# A helical minibinder against the RNA polymerase sigma factor SigS

The surface covered by this binder is largely helical: a hydrophobic stretch of phenylalanines and leucines beside a more polar region rich in arginine, lysine and acidic side chains. It belongs to the RNA polymerase sigma factor SigS from the PVC group of bacteria, possibly as one domain of that protein.

Target sequence: MNNFKYFFHNDRSSNSLGGSEEMNQALVDQLICCVHPAMRYIHFMCNDNNTQPTFSTRKTLIERVKDQYNEAAWEEFAGIYSRYIYAVIRNMNISQQDTEEIHQKVIIKLWEKLPGMKTDEIRRFRSYLAMLTKNEVKQFIRSRSRRQDIEKKAAGDASLSYLQSIRLPDIDTIAEKEWQIHLTHLAMKKIEPCFSKKTMEVFRLSLEGVAREEIARRTGIGLNSINTLKARVKSRFFAEIQQLREDLL

Starting binder sequence: SLKEKYLERIREIERAGEEDLRKNGFSKENVKKVDKEFKKDKRELLKDMKKDGLSKEEAKELMLEFMEVQFAIMEKFWLERIMTMLAKV

In silico complex, binder last:
């Protein structure tokens, strides 16, 4: 099943298009996003069953995605960054539907700009992503404000309150926080296949503050082994965080 | 050059943030304080860059450099908090 459609649907704005050129342009833009090559590979955002993400070094991946038609490289790139970008937008107090719209535009913009990116811009990629996302949220706010002025509808107060509640000024703090969560997630995904499911459960329960005795009861692992297994996972997790910091810009 | 002047100013902000970490530590309270200071520094940099007439491209490059400094400092706070959390587990 192609999850591509999942990101685009739920728009019922439809065919009241007789009113404005900006409304017609919004429909055209939506159609272009639906067929854009970059959107072909976003299905991993909707599917959490992938337990074995494959990561190459950042420089090698960035160079490979400069070929806009390198399907495998783009899929790997999207797998690393798509969820992070989505989380940043979502945490700016933007609705799920509008987040999907903005996220698509960010991904397409990345696909368009990566081929021309200079090596020094690759060194600052995390900062570049935050700035690109900020610009797309700004455009969304401007576009939505124009539609409200044109339509002159009774829903204006609720829509204005929503647009005013968007946390765009906090984006630098949000982007940093979401990056930290993202690295934690990637590190956990990377180390999970290195340990048994029971060992990983010991680690997760320990993070939640569950007492060793209860962990032993829940997992069936001997009480004397809990600390040893926990220590092995902690060491590998921290090493993976450090490796990801070096590998990801 | 004007660009070099602003690069040195950004590096001084970086050194001040690193010194603050050494002196005041990694508490949530100090993280909030440092974040507020970066927001103030960002506003003042943008204002002064406009006043000095920097080109659009130079200003963009300098603000990307500032954002990298900001993220690098905040990452150090985060790594220390991870180490502290793992030590408790």
């Amino acid at each position: 099943m192609n999850n591509f459609k999942y990101f685009f649907h739920n728009d019922r704005s439809s065919n009241s298009l007789g009113g404005s050129e900006e409304m017609n342009q919004a429909l055209v833009d939506q159609l272009i996003c639906c067929v854009h090559p970059a959107m072909r590979y976003i299905h991993f955002m909707c599917n959490d069953n992938n337990t074995q993400p494959t990561f190459s070094t950042r420089k090698t991946l960035i160079e490979r995605v400069k070929d806009q038609y390198n399907e495998a490289a783009w899929e790997e790139f999207a797998g690393i960054y798509s969820r992070y970008i989505y989380a940043v937008i979502r945490n700016m107090n933007i609705s799920q539907q509008d987040t999907e719209e903005i996220h698509q535009k960010v991904i397409i913009k990345l696909w368009e700009k990566l081929p021309g990116m200079k090596t020094d811009e690759i060194r600052r990629f995390r900062s570049y992503l935050a700035m690109l996302t900020k610009n797309e949220v700004k455009q969304f706010i401007r576009s939505r404000s124009r539609r409200q002025d044109i339509e002159k509808k009774a829903a204006g107060d609720a829509s204005l309150s929503y647009l005013q509640s968007i946390r765009l000024p906090d984006i630098d703090t949000i982007a940093e926080k979401e990056w930290q969560i993202h690295l934690t997630h990637l590190a956990m995904k990377k180390i999970e296949p290195c340990f048994s499911k029971k060992t990983m459960e010991v680690f997760r329960l320990s993070l939640e503050g569950v007492a060793r005795e209860e962990i032993a009861r829940r997992t069936g692992i001997g009480l004397n082994s809990i600390n040893t297994l926990k220590a092995r996972v902690k060491s590998r997790f921290f090493a993976e965080i450090q490796q990801l910091r070096e590998d990801l810009l | 050059s004007l660009k070099e002047k602003y690069l040195e100013r950004i590096r001084e902000i970086e050194r001040a943030g690193e010194e603050d970490l050494r002196k005041n530590g990694f508490s949530k309270e100090n993280v909030k304080k440092v974040d507020k200071e970066f927001k103030k520094d960002k506003r003042e940099l943008l204002k002064d860059m406009k006043k000095d007439g920097l080109s659009k491209e130079e200003a963009k490059e300098l603000m990307l450099e500032f954002m990298e400094v900001q993220f690098a400092i905040m990452e150090k706070f985060w790594l220390e908090r991870i180490m502290t959390m793992l030590a408790k587990v």

The 89-residue binder laid its third helix along this surface, with a little support from its second. All structures and effects on binding here are a model's predictions, not measurements. Each trial was built on, and compared with, the best design so far, the incumbent.

## Trial 1: Valine 89 to isoleucine

The binder's terminal Val89 rested against target Ser206, Leu207 and Lys234, its backbone hydrogen-bonded to Lys230. With isoleucine there, the interface was predicted to become stronger, and the mutation was kept.

Ile89 preserved those contacts and also reached target Phe203. The extra carbon probably filled the hydrophobic site more completely.

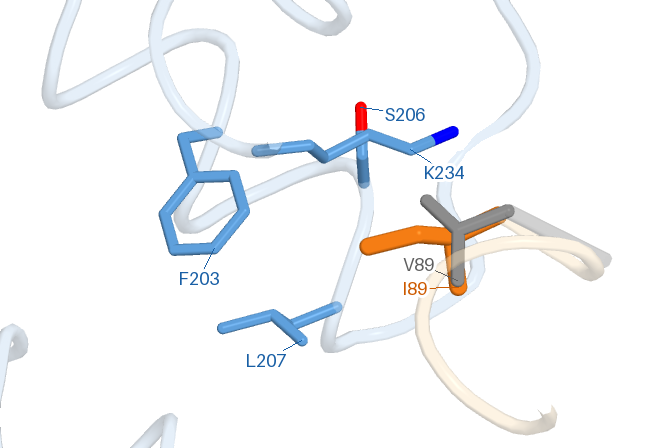
Binder valine 89 (old side chain, gray) to isoleucine (new, orange), with the old binder overlaid on the new pose and target Phe203, Ser206, Leu207 and Lys234 in blue. Only one of the repeated predictions is pictured each time, with dashes for its possible hydrogen bonds; the text counts only contacts that most of the models share.

## Trial 2: Valine 31 to tryptophan

Val31, in the binder's second helix, had no consistent contact with the target. Under the tryptophan variant, the predicted interaction was essentially unaffected, and the incumbent stood.

Trp31 found no lasting partner either, although binder Glu68 picked up target Ser127. The added bulk apparently lay outside the interface.

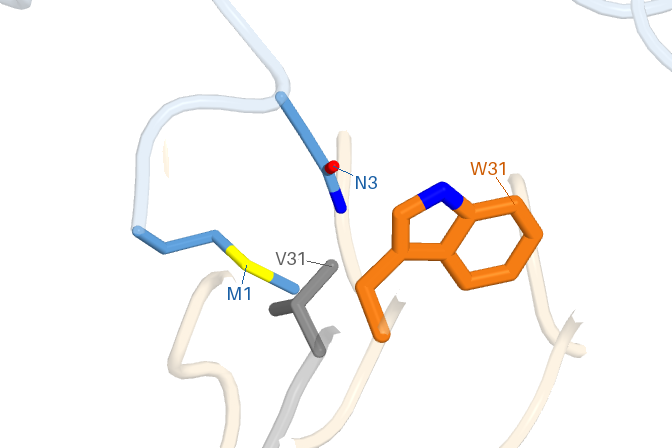
Binder valine 31 to tryptophan, with target Met1 and Asn3.

## Trial 3: Leucine 64 to isoleucine

Binder Leu64, in the third helix, lay against target Ser127, Tyr128 and Met131. The isoleucine variant was computed to be affinity-neutral and was not adopted.

Ile64 kept all three neighbours and added Arg124, suggesting that this patch accepted either branching pattern.

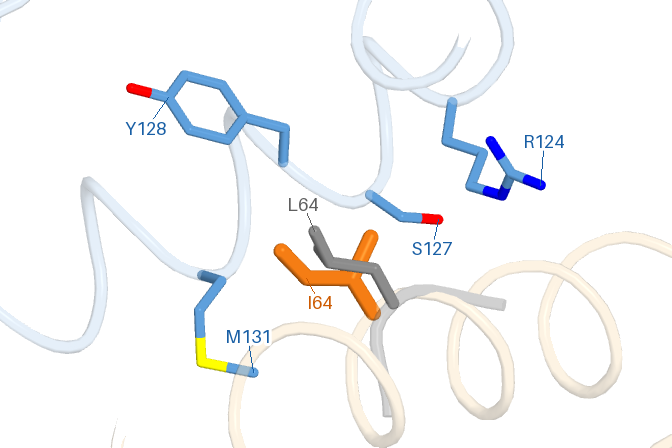
Binder leucine 64 to isoleucine, with target Arg124, Ser127, Tyr128 and Met131.

## Trial 4: Isoleucine 89 to lysine

Binder Ile89 sat among target Phe203, Ser206, Leu207 and Lys234. When lysine was introduced, predicted binding was greatly weakened, so isoleucine stayed.

The variant could not be placed reliably on the target. A positive charge was presumably unwelcome in a greasy site already bordered by target Lys230 and Lys234.

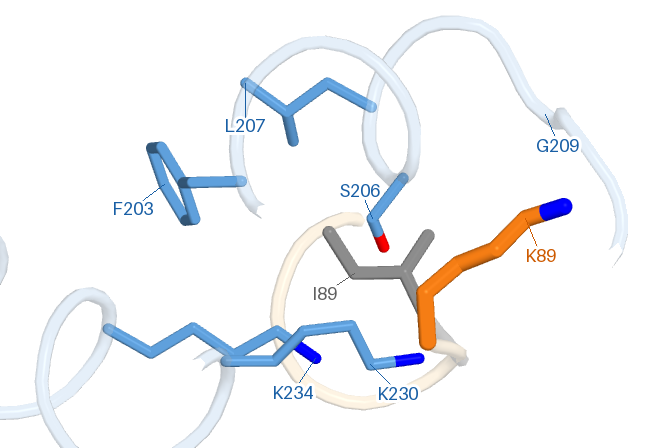
Binder isoleucine 89 to lysine, with target Phe203, Ser206, Leu207, Lys230 and Lys234.

## Trial 5: Leucine 79 to methionine

Binder Leu79 leaned on target Arg245 from the third helix. With methionine, what we saw in the model was steady binding, and leucine was retained.

Met79 touched Phe238 and Ile241 as well as Arg245. Its wider reach may have been offset by the cost of ordering a more flexible side chain.

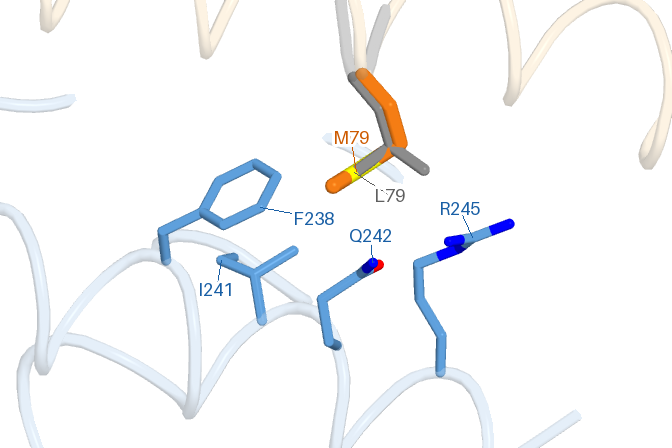
Binder leucine 79 to methionine, with target Phe238, Ile241 and Arg245.

## Trial 6: Aspartate 35 to serine, glutamate 68 to leucine, leucine 86 to histidine

Binder Asp35 had no regular partner, while Glu68 touched target Arg124 and hydrogen-bonded to Ser127. Binder Leu86 nestled against target Phe203, Lys234 and Phe237, with a backbone hydrogen bond to Lys234. Under these three mutations, the predicted interface became far weaker, and all were dropped.

No dependable pose emerged. A polar histidine between phenylalanines is a plausible cause, as is losing the Glu68 hydrogen bond, but neither mutation was tested alone.

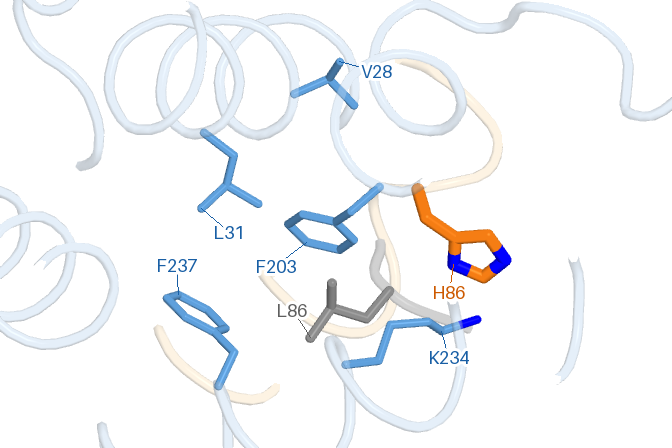
Binder leucine 86 to histidine, overlaid on the earlier pose, with target Val28, Leu31, Phe203, Lys234 and Phe237.

## Trial 7: Lysine 32 to tryptophan, lysine 42 to arginine, phenylalanine 71 to tryptophan

In the binder's second helix, Lys32 was uninvolved, while Lys42 formed a salt bridge with target Asp172, close to the like charge of Lys134. Binder Phe71 lay across target Arg126, Ser127, Asp172 and Glu176. Interaction was predicted to be disfavoured in this variant, and the incumbent remained.

Trp32 stayed uninvolved and Arg42 kept the bridge. Trp71 added target Ala130, Ala175 and a hydrogen bond to the Asp172 backbone, and binder residues 64 and 68 also gained hydrogen bonds. However, binder Asp35 approached the like-charged target Glu176, and binder Leu79, Ile82 and Ile89 lost target Arg245, Phe238 and Phe203, respectively. The larger ring may have levered the helix away, though the three mutations cannot be separated.

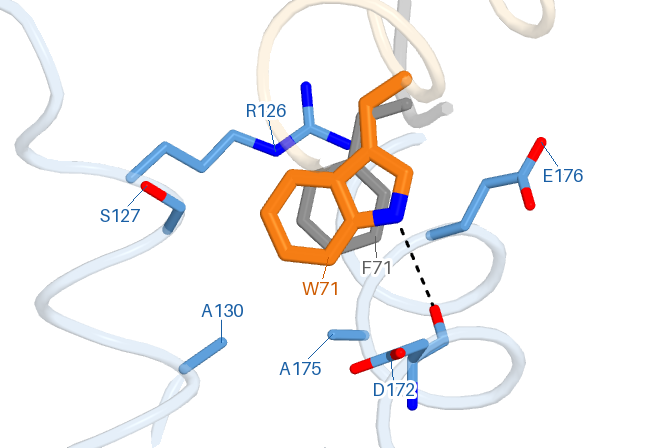
Binder phenylalanine 71 to tryptophan, with target Arg126, Ser127, Ala130, Asp172, Ala175 and Glu176.

## Trial 8: Glutamate 75 to alanine

Binder Glu75, midway along the third helix, formed salt bridges with target Arg126 and Arg245. Alanine was modelled as a strongly affinity-reducing change and was discarded.

The complex no longer had a well-defined arrangement. The carboxylate had probably anchored the helix by linking two arginines far apart in the target's sequence.

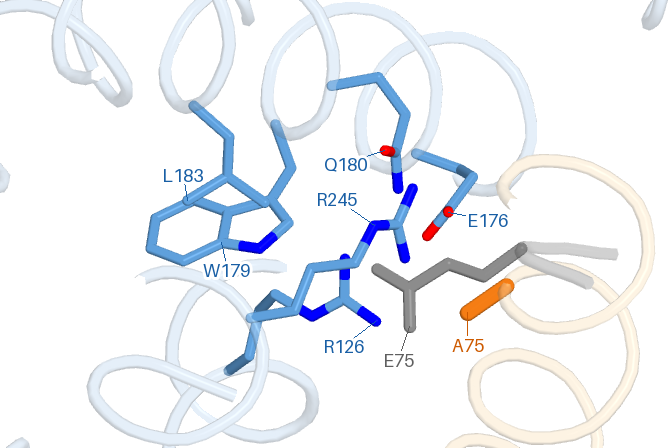
Binder glutamate 75 to alanine, with target Arg126, Glu176, Trp179, Gln180, Leu183 and Arg245.

## Trial 9: Lysine 42 to asparagine

Binder Lys42 paired with target Asp172 while sitting near Lys134. When asparagine was introduced, computed binding was weakened, and lysine stayed.

Asn42 made no persistent contact, although binder Ile82 gained target Leu27. The salt bridge seems to have been worth more than relief from the neighbouring positive charge.

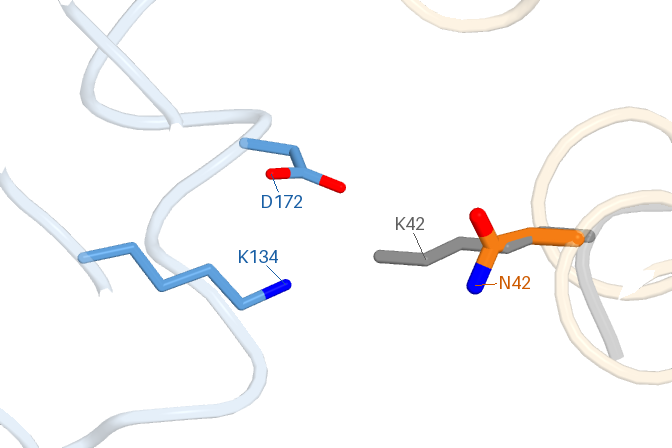
Binder lysine 42 to asparagine, with target Lys134 and Asp172.

## Trial 10: Lysine 60 to isoleucine

Binder Lys60, early in the third helix, rested on target Met131. With isoleucine, the prediction showed much looser binding, and the mutation was rejected.

The binder's placement became uncertain. One lost contact hardly explains so large an effect, particularly as isoleucine would ordinarily suit a methionine neighbour.

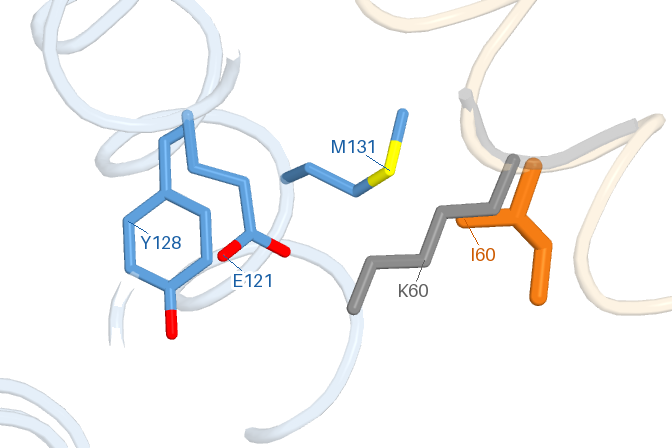
Binder lysine 60 to isoleucine, overlaid on the earlier pose, with target Glu121, Tyr128 and Met131.

## Trial 11: Lysine 39 to arginine

Lys39, in the binder's second helix, only grazed target Thr173. With arginine, the interface was expected to become stronger, and this variant became the incumbent.

Arg39 lay against Asp170 in a target loop and formed a salt bridge with it. The longer reach and broad guanidinium group probably allowed a pairing that lysine had missed.

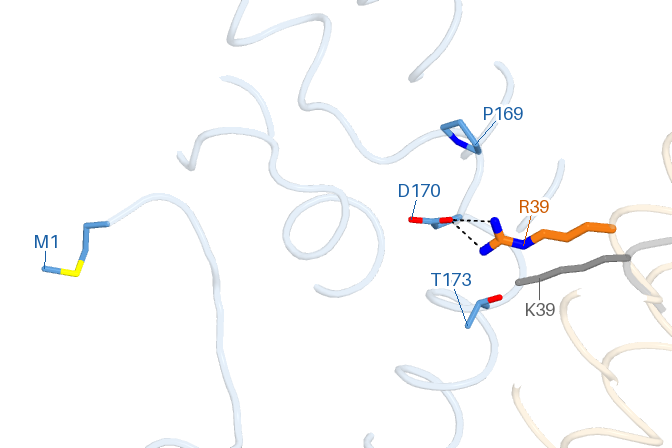
Binder lysine 39 to arginine, with target Pro169, Asp170 and Thr173.

## Trial 12: Glutamate 75 to phenylalanine

In this incumbent, binder Glu75 lay against target Arg245 and formed a salt bridge with it. Under the phenylalanine variant, the modelled interaction was heavily disfavoured, so glutamate remained.

No trustworthy pose was found. With both a small and a large nonpolar replacement faring badly, charge was the likely requirement.

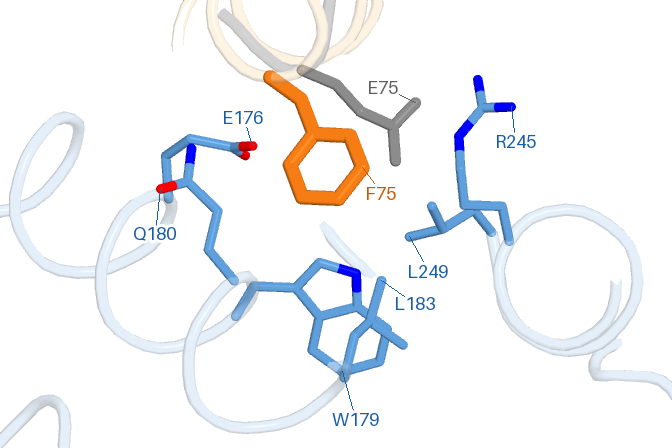
Binder glutamate 75 to phenylalanine, overlaid on the earlier pose, with target Glu176, Trp179, Gln180, Leu183 and Arg245.

## Trial 13: Leucine 64 to isoleucine, arginine 81 to methionine, methionine 85 to isoleucine

Along the binder's third helix, Leu64 touched target Arg124, Ser127, Tyr128 and Met131, Arg81 had no stable partner, and Met85 met target Leu31 and Leu207. The combination was predicted to be affinity-enhancing, and all three mutations were carried forward.

The pose shifted. Met81 reached target Asn3 and Phe7, and binder Met67 gained target Met131, while Ile64 kept only Arg124 and Ile85 merely brushed Leu207. Isoleucine 64 alone had been neutral earlier, so the new nonpolar contact at 81 is a tempting explanation, but it was not isolated.

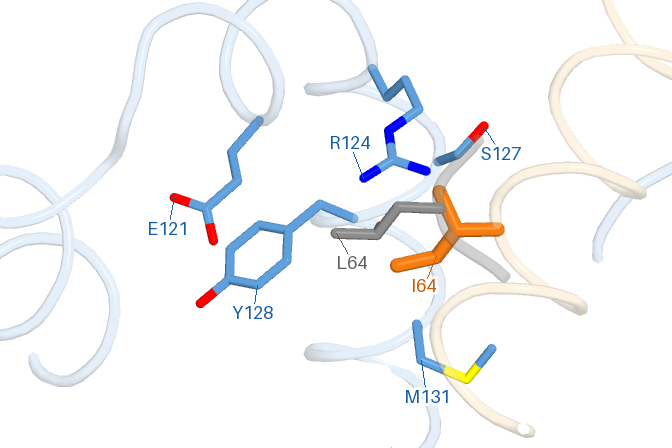
Binder leucine 64 to isoleucine, with target Arg124, Ser127, Tyr128 and Met131.

## Trial 14: Methionine 81 to isoleucine

Binder Met81 lay against Asn3 and Phe7 near the target's amino terminus. When isoleucine was introduced, predicted binding was sharply weakened, and methionine was kept.

The model could not settle on a pose. Since arginine had also been tolerated here, the position may need a long, flexible side chain without a branch next to the backbone.

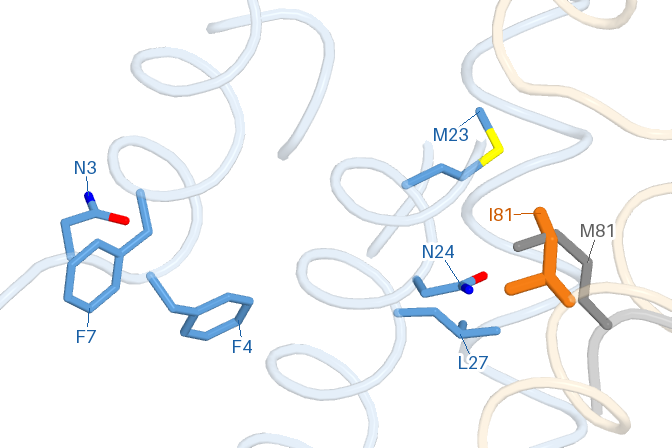
Binder methionine 81 to isoleucine, with target Asn3, Phe4, Phe7, Met23 and Leu27.

## Trial 15: Glutamate 65 to serine

Binder Glu65, in the third helix, formed a salt bridge with target Arg124. With serine, the model showed tighter binding, and the mutation was adopted.

Ser65 had no consistent target contact. The pose shifted again, with binder Ile64 losing target Arg124 and binder Glu68 losing target Ser127. These losses do not explain the gain, though releasing Arg124 may have let the helix settle differently.

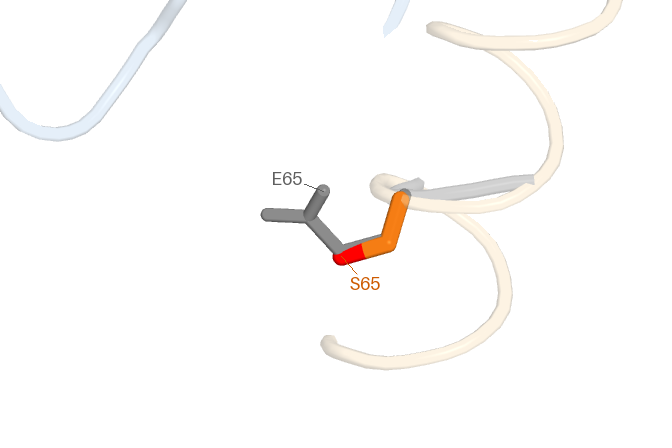
Binder glutamate 65 to serine, with the old binder overlaid on the new pose and no target residue near enough to draw.

## The best design

The best design carried Arg39, Ile64, Ser65, Met81, Ile85 and Ile89. It was predicted to bind far better than the starting binder, with a confidently modelled interface.

Final binder sequence: SLKEKYLERIREIERAGEEDLRKNGFSKENVKKVDKEFRKDKRELLKDMKKDGLSKEEAKELMISFMEVQFAIMEKFWLEMIMTILAKI

In the model of this complex, binder Glu75 bridged target Arg124 and Arg245. Binder Met81 lay on target Leu27, and Ile85 on Leu27, Val28 and Leu31, so their partners varied between models.

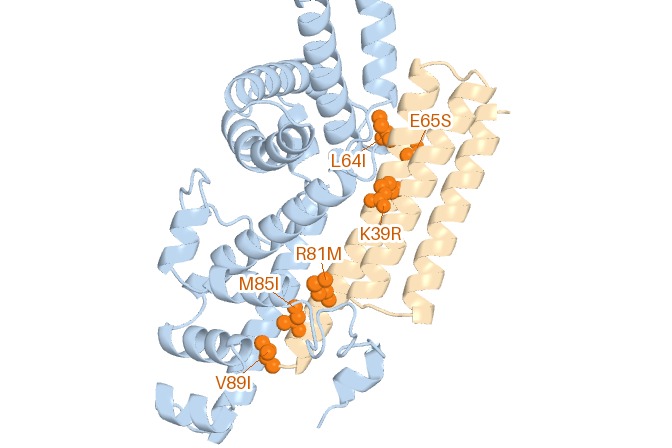
The final complex, with the target pale blue, the binder pale orange and side chains that differ from the start as orange spheres.

## What this target wants from a binder

The predictions favour a long helix ending in a hydrophobic face. Binder Trp78, Ile82, Met83 and Leu86 covered target Leu183, Phe203, Phe237, Phe238 and Ile241, although none was varied alone. Position 89 did best with isoleucine, and 81 preferred methionine to isoleucine. Further back, binder Ile64, Met67 and Phe71 covered the region around target Ser127.

The predictions also favour complementary charges: glutamate at binder position 75 facing target Arg245, and arginine at 39 and lysine at 42 facing target Asp170 and Asp172. Not every salt bridge helped, since serine outdid glutamate at 65.

Within the binder, they argue against a nonpolar residue at 75, lysine at 89, asparagine at 42 and isoleucine in place of Lys60. Histidine at 86 and tryptophan at 71 remain suspect, but were only tried alongside other mutations.